Side-chain replacements in a minibinder against the outer-membrane lipoprotein carrier protein

The starting design was a 65-residue, three-helix minibinder, modelled with its first helix lying across the β-sheet of its target, the outer-membrane lipoprotein carrier protein. All structures and binding outcomes described here were computed rather than measured.

Target sequence: MRNRIIVSACAALAMFAIQAPAHAAATDQLQSFVTGVKSARGEFTQRQVKGQGANGKVTGTSSGTFVFSRPGKFTWRYTKPYDQLLQADGQTLYIYDKDLNQVTERKLDGALGSSPAAILFGSNDLEKNFVVKNGPTRDGVEWLELTPKAKDTQFERIGIGFKAGNLEAMELRDAFGNTTLLTFTGMQKNPPLAADAFRFTVPKGADVMKQ

Starting design: SEEERKEKRRRIVARAPGVLTLGLDVDVFDEFEKMFRALVVEGDPEAEEEFEDLLEIYRAIKAAR

Structure prediction before any mutation:
Amino acid sequence: MRNRIIVSACAALAMFAIQAPAHAAATDQLQSFVTGVKSARGEFTQRQVKGQGANGKVTGTSSGTFVFSRPGKFTWRYTKPYDQLLQADGQTLYIYDKDLNQVTERKLDGALGSSPAAILFGSNDLEKNFVVKNGPTRDGVEWLELTPKAKDTQFERIGIGFKAGNLEAMELRDAFGNTTLLTFTGMQKNPPLAADAFRFTVPKGADVMKQ
Amino acid sequence: SEEERKEKRRRIVARAPGVLTLGLDVDVFDEFEKMFRALVVEGDPEAEEEFEDLLEIYRAIKAAR
Repeated sequence: MRNRIIVSACAALAMFAIQAPAHAAATDQLQSFVTGVKSARGEFTQRQVKGQGANGKVTGTSSGTFVFSRPGKFTWRYTKPYDQLLQADGQTLYIYDKDLNQVTERKLDGALGSSPAAILFGSNDLEKNFVVKNGPTRDGVEWLELTPKAKDTQFERIGIGFKAGNLEAMELRDAFGNTTLLTFTGMQKNPPLAADAFRFTVPKGADVMKQ
Repeated sequence: SEEERKEKRRRIVARAPGVLTLGLDVDVFDEFEKMFRALVVEGDPEAEEEFEDLLEIYRAIKAAR
């Protein structure tokens, strides 16, 4: 007798929880991330995939760490299989290949474009440069699909995956049939950062290439 | 040695993916070509194929602009 009343109450609660529209929820997560996460640090794993869908084949794996402070300050460091640092201090972009002891310098202005770097490290005006729509939900990851509005970009589509309000993954599909999968782990949102966290000092004896 | 040269080539080729992955508008491929030719033994078809694949991607990106 008492069990029938409990079942009815549980069913009502389940129906209420199901009614949130998927598009609004995914858009809200993106909006919360770009406006609420001004800085972050964490780790990434990168997988290169040749081909699409079930026919995709992993052709390379790399990993490293990141730190960013929007807009335009970031460290993106590959630590495996090789050491490469991409770092911006808000004005200058540095690319340091430790094994070659070589640095490339470029003004940051204009270097981000309509790109994954602009989404992660740029300003939060994404709808100016992208058409944003819902993607699938898979294994608790809610995907958004960003299509660049520019026709001459290398990216056909950029996927952003959120899990419980946290940036979980990015899927970077280029126009040449390649897909890059980024998975983020250990992310700390809005951590304290030192005033000089993004200062780059050119190593002694490094070859410097200015652009 | 042969194995040393292959490892150096892999290190050079690995440098380009960060720029391509993040979609940064930085022209590093002319200097990358110079470094490849200076550091990797010429006449290695496998290394030349890997390098040419990266250059083909870069040229296609530039042509699309």

Early in helix 1, the binder's Glu7, Arg10, Arg11 and Ala14 gathered around target Tyr82, while Arg11 and Arg15 formed salt bridges with target Asp99 and Asp97, respectively. Farther along, binder Thr21 hydrogen-bonded to target Gln46, and Leu22 lay against target Trp76 and Phe121. The following loop and helix 2 met the target around Leu93, Ile95 and Arg106, and helix 3 reached its Gln154 and Phe176. Each step made one replacement in the current lead, the best design up to that point.

The first step, L24F, was flagged for lower predicted affinity. Binder Leu24, in the loop after helix 1, had rested on target Leu93, and with phenylalanine there the binder could not be placed reliably. The larger, rigid ring probably did not fit the space that leucine occupied. Leucine stayed.

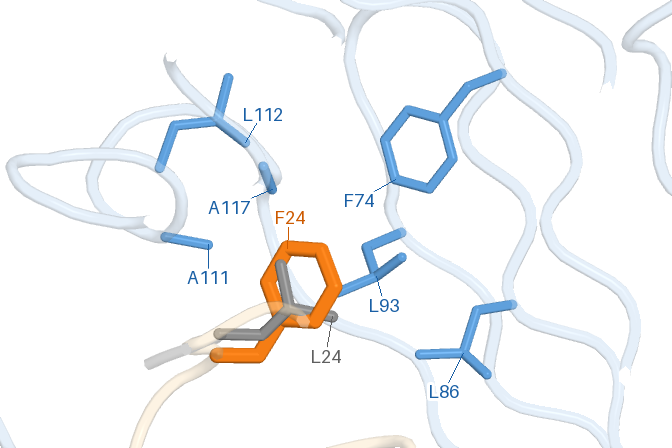
L24F, with the old side chain in gray, the new one in orange and target residues, including Phe74, Leu86 and Leu93, in blue. Only one of the repeated predictions is pictured each time, with dashes for its possible hydrogen bonds; the description keeps to bonds found in a majority of the models.

The R10K variant was about the same as the current lead in predicted binding. Binder Arg10 in helix 1 had leaned on target Tyr82, whereas lysine kept the charge but made no lasting contact. That packing apparently contributed little, and the replacement was not kept.

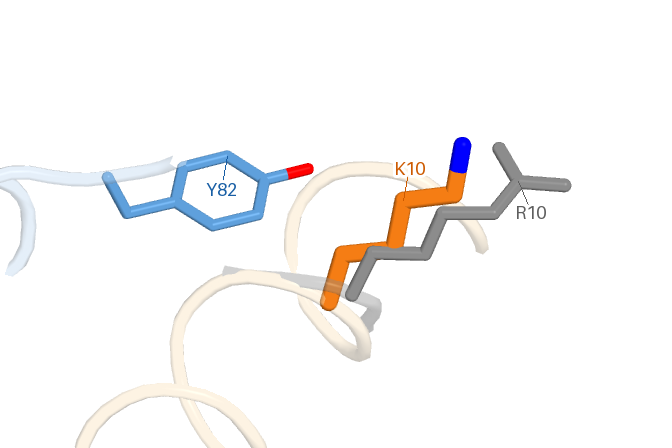
R10K beside target Tyr82.

As a variant of the current lead, R65M was predicted to bind about equally well. Arg65, the binder's last residue, had only grazed target Asp152, and methionine found no steady partner. The positive side chain seemed unimportant here, and the lead was unchanged.

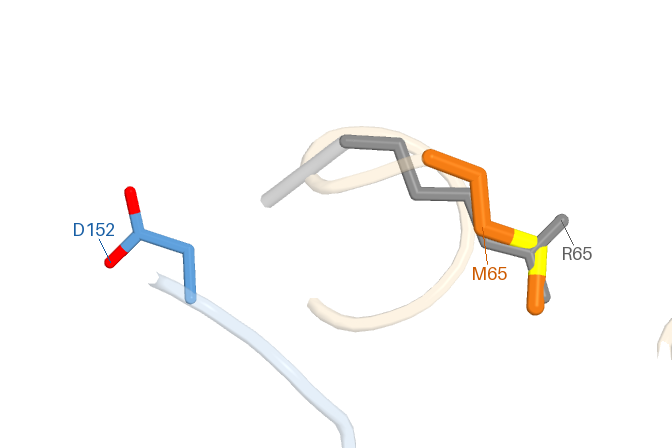
R65M beside target Asp152.

I57L had no clear effect on predicted binding. In binder helix 3, leucine settled against target Phe176, which isoleucine had only brushed. Aliphatic side chains generally pair well with aromatic rings, but the closer contact brought no evident benefit, so Ile57 remained.

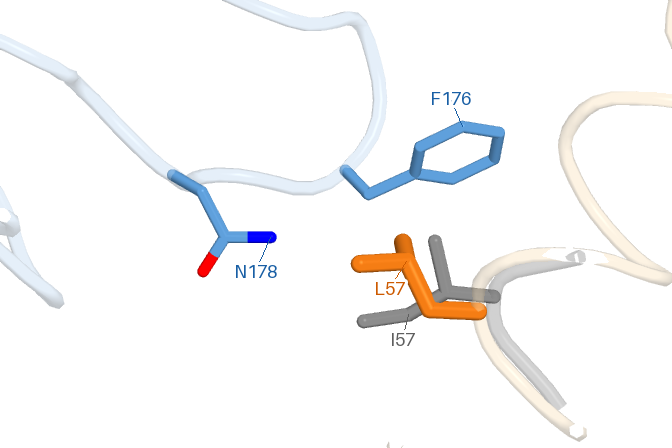
I57L with target Phe176 and Asn178.

For E7S, predicted affinity came back flat. Binder Glu7, early in helix 1, had lain against target Tyr82, and the shorter serine did not hold that contact. Like Arg10, it appeared individually dispensable. The replacement was set aside.

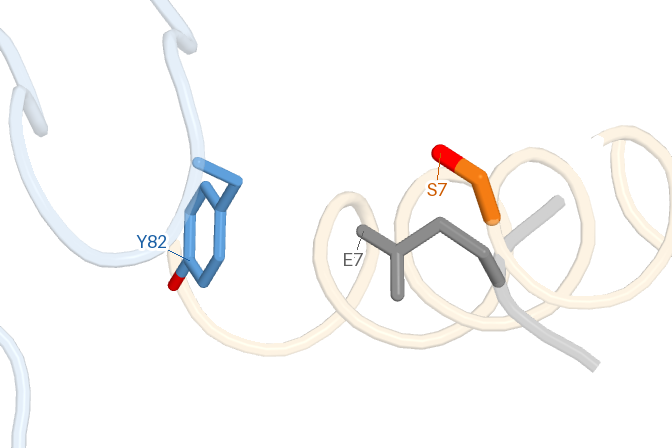
E7S beside target Tyr82.

The I61M variant was computed to bind much as the current lead did. Binder Ile61 in helix 3 had touched target Gln154 and Phe176, while the more flexible methionine kept only Gln154. This suggested that reaching Phe176 from here mattered little. Isoleucine was retained.

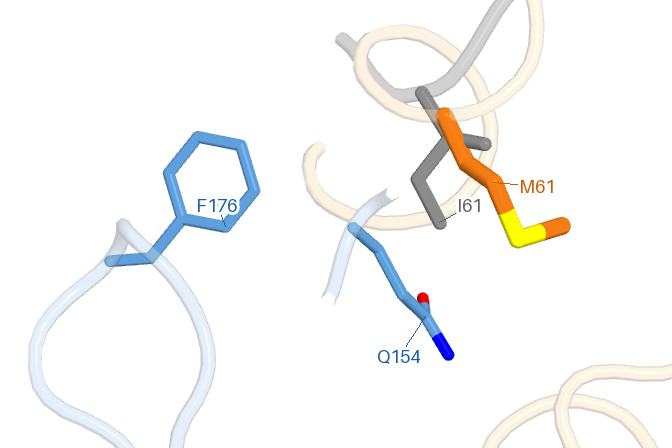
I61M with target Gln154 and Phe176.

Set against the current lead, G18V was a weaker predicted binder. Binder Gly18 in helix 1 had faced target Tyr78, Gln84 and Leu86 with only faint contact, and the valine variant gave no trustworthy model of the complex. Valine branches close to the backbone and is a modest helix former, so it may have been too wide where the helix approached the sheet. It was dropped.

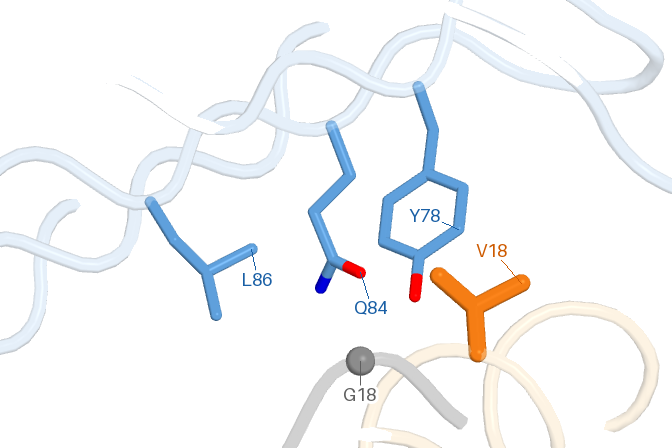
G18V with target Tyr78, Gln84 and Leu86.

T21Y weakened predicted binding. Binder Thr21, near the end of helix 1, had hydrogen-bonded to target Gln46 and nestled against it and Leu182. With tyrosine, the binder's position became uncertain. Both residues carry a hydroxyl, but tyrosine holds it beyond a large ring, which plausibly crowded the site and misplaced the polar group. Threonine stayed.

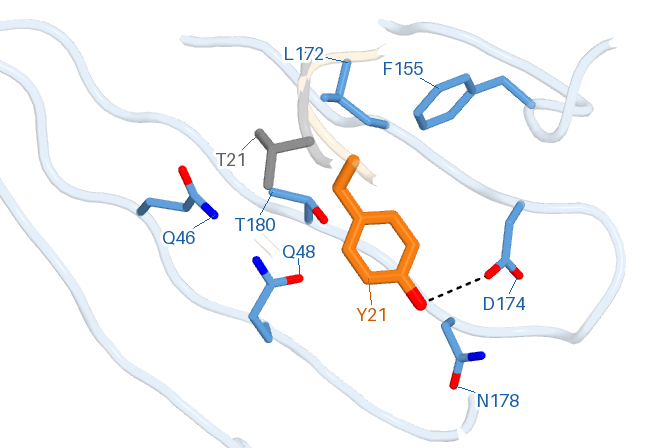
T21Y among target residues including Gln46, Gln48, Phe155 and Leu172.

With G23Q, predicted affinity went down. Binder Gly23 began the loop after helix 1, lightly touching target Ala111, Leu112, Ser115, Pro116, Gln154 and Phe155. No dependable bound arrangement emerged with glutamine. The turn may have lacked room for a long side chain or needed glycine's backbone freedom, and the step could not distinguish these. Glycine was kept.

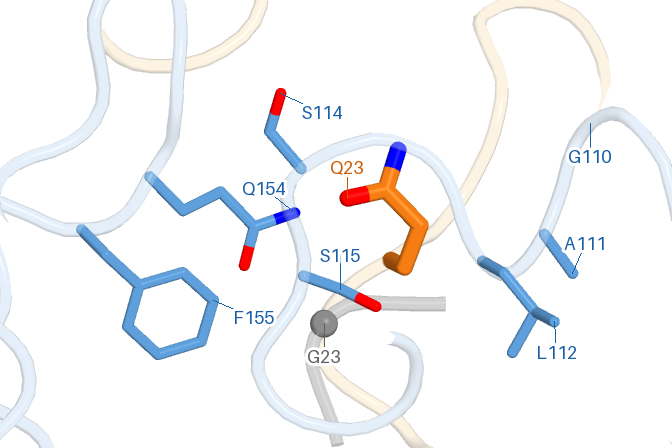
G23Q among target residues including Ala111, Leu112, Ser115, Gln154 and Phe155.

The P17Q variant was predicted to be a far stronger binder than the current lead. Binder Pro17 in helix 1 had scarcely reached target Tyr78, whereas glutamine lay against target Gln48 and hydrogen-bonded to it. New packing also appeared between binder Arg15 and target Gln84, binder Leu22 and target Leu86, and binder Ile57 and target Gln154. Proline cannot donate a helical backbone hydrogen bond, so removing it may have let the helix seat better while the new amide found a polar partner. These contributions could not be separated. P17Q was carried forward.

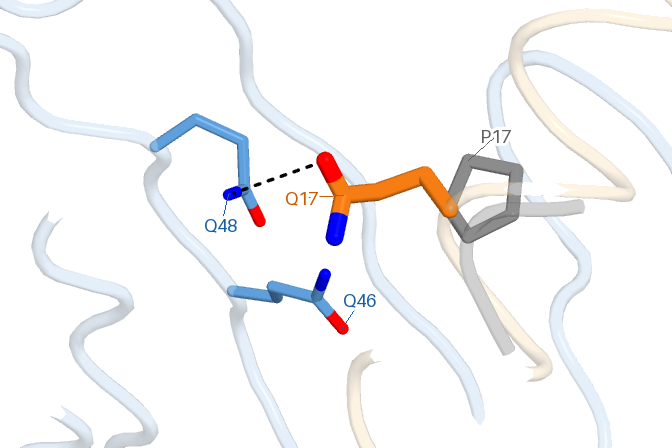
P17Q with target Gln46 and Gln48.

As a variant of this new lead, I61V was an about equally effective binder in the prediction. Binder Ile61 now rested on target Gln154 alone. Valine touched target Thr153 as well, and binder Arg65 gained a hydrogen bond to the backbone of target Asp152. The added contacts did not translate into a gain, and Ile61 remained.

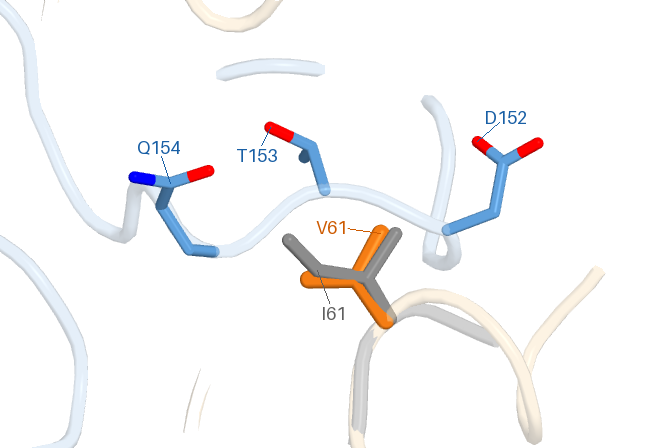
I61V with target Asp152, Thr153 and Gln154.

G18A improved predicted binding. Where binder Gly18 had hardly engaged the sheet, alanine's methyl group fitted against target Tyr78 and Leu86. Binder Lys8 and Arg11 also picked up target Leu100, and binder Arg15 reached target Ile95. In exchange, the binder lost hydrogen bonds from Glu7 to target Tyr82 and from the Arg15 backbone to target Gln84, along with the packing of Thr21 on target Gln46. Alanine probably filled a gap too small for valine, and may also have steadied the helix. G18A joined P17Q in the current lead.

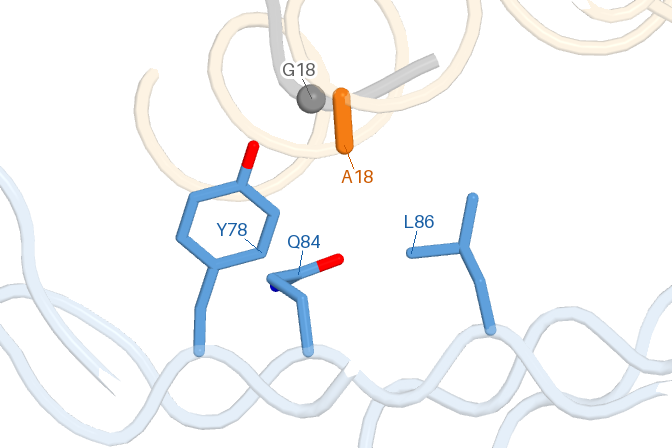
G18A with target Tyr78, Gln84 and Leu86.

V19L registered a fall in predicted affinity. Binder Val19 in helix 1 had sat just within reach of target Leu86 and Ile95. Leucine made fuller contact with Ile95, but binder Ala14 lost its packing on target Tyr82. The longer side chain may have nudged the helix out of position, at a cost greater than the local gain. Valine was retained.

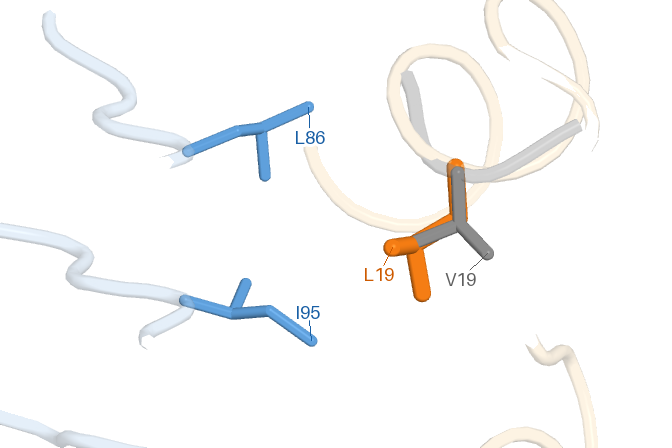
V19L with target Leu86 and Ile95.

The R15L variant was a stronger predicted binder than the current lead. Binder Arg15 in helix 1 had contacted target Ile95, formed a salt bridge with target Asp97 and hydrogen-bonded to target Gln102. Leucine gave up those polar bonds and lay against target Gln84 and Ile95. Meanwhile, binder Arg11 gained contact with target Asp97, and binder Met35 with target Leu100. A compact hydrophobic residue probably suited the Ile95 surface better than a charged one that is costly to strip of water, especially with Arg11 available to pair with the aspartate. R15L was carried forward.

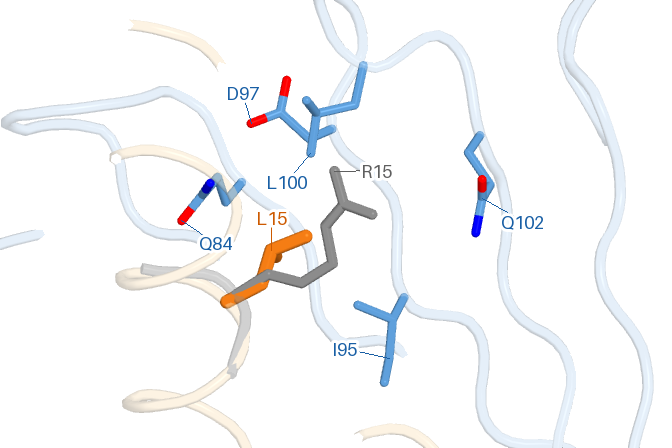
R15L with target Gln84, Ile95, Asp97, Leu100 and Gln102.

Compared with the current lead, Q17H was expected to bind about as well. By this stage binder Gln17 touched target Gln48 without the earlier hydrogen bond, and histidine formed one again. Either polar residue seemed adequate, consistent with part of the earlier gain having come from removing proline. Glutamine stayed.

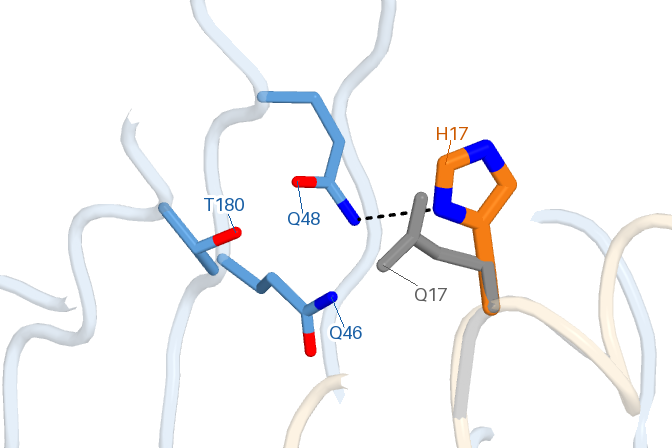
Q17H with target Gln46, Gln48 and Thr180.

E56R left predicted binding essentially unchanged. At this position in binder helix 3, glutamate and arginine alike only skimmed target Phe176. Neither had a charged partner on the target, which probably explained why reversing the charge did so little. The replacement was not adopted.

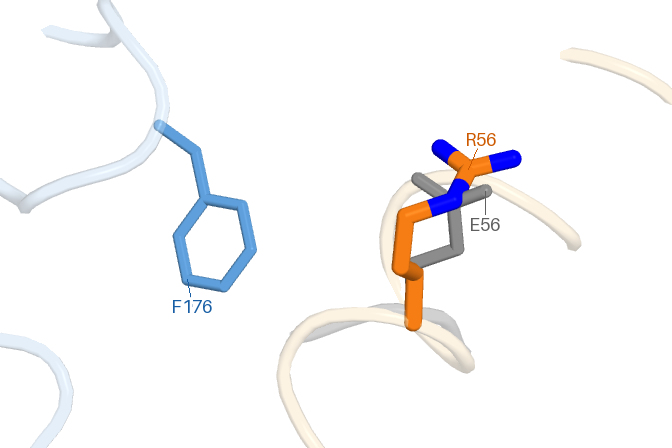
E56R beside target Phe176.

For T21W, predicted affinity dropped sharply. Binder Thr21 had hydrogen-bonded to target Gln46. Tryptophan instead pressed against target Trp76, Leu172 and Leu182 and hydrogen-bonded to target Tyr78. Next door, binder Leu22 lost target Trp76 while gaining contact with target Ala117 and a backbone hydrogen bond to target Ser115. Binder Leu24 came away from target Phe74, and binder Ile61 from target Thr153. The indole appeared to win its contacts by displacing well-seated neighbours and sacrificing the Gln46 bond. Together with T21Y, this suggested a site poorly suited to large aromatic residues. Threonine was kept.

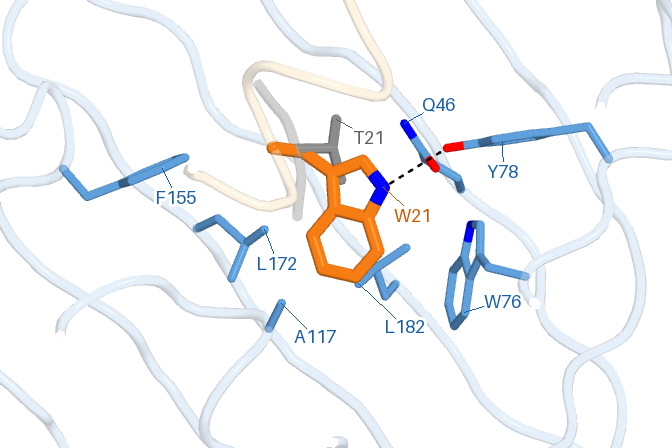
T21W among target residues including Gln46, Trp76, Tyr78, Leu172 and Leu182.

The best design overall combined R15L, P17Q and G18A, all in helix 1. It was predicted to bind far better than the starting design, and its interface was modelled with confidence.

Final design: SEEERKEKRRRIVALAQAVLTLGLDVDVFDEFEKMFRALVVEGDPEAEEEFEDLLEIYRAIKAAR

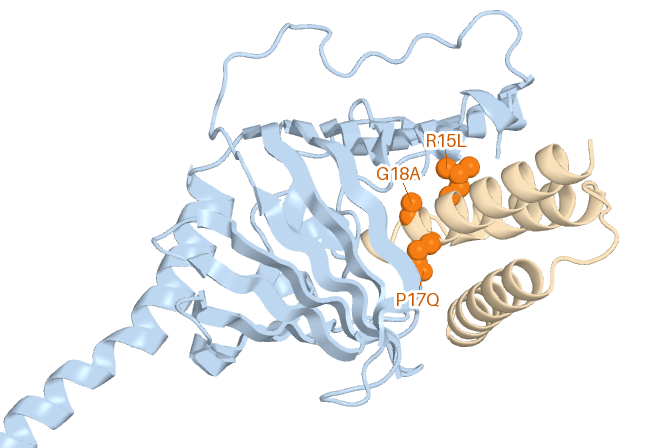
The whole final complex, with the target in pale blue, the binder in pale orange and the side chains changed by R15L, P17Q and G18A as orange spheres.

The predictions favored a binder whose interface was carried by the latter half of helix 1 and the loop after it, with side chains closely sized to the target's surface. On the binder, that meant hydrophobic leucine at position 15 against target Gln84 and Ile95, polar glutamine or histidine at 17 facing target Gln48, and small alanine at 18 against target Tyr78 and Leu86. Binder Val19, Thr21, Gly23 and Leu24 each outperformed the alternatives tried, with Thr21 bonded to target Gln46 and Leu24 seated on target Phe74 and Leu93. The final model also placed binder Leu22 on target Trp76, with salt bridges from binder Arg11 to target Asp97 and Asp99, binder Asp25 to target Arg106, and binder Asp53 to target Lys50, although no step tested those positions.

The predictions disfavored proline at binder position 17, valine at 18, leucine at 19, glutamine at 23 and large aromatic rings at 21 or 24. The replacements tried at positions 7, 10, 56, 57, 61 and 65 made little difference. Overall, they favored a proline-free first helix with a snug fit over added bulk, even where that bulk made new contacts.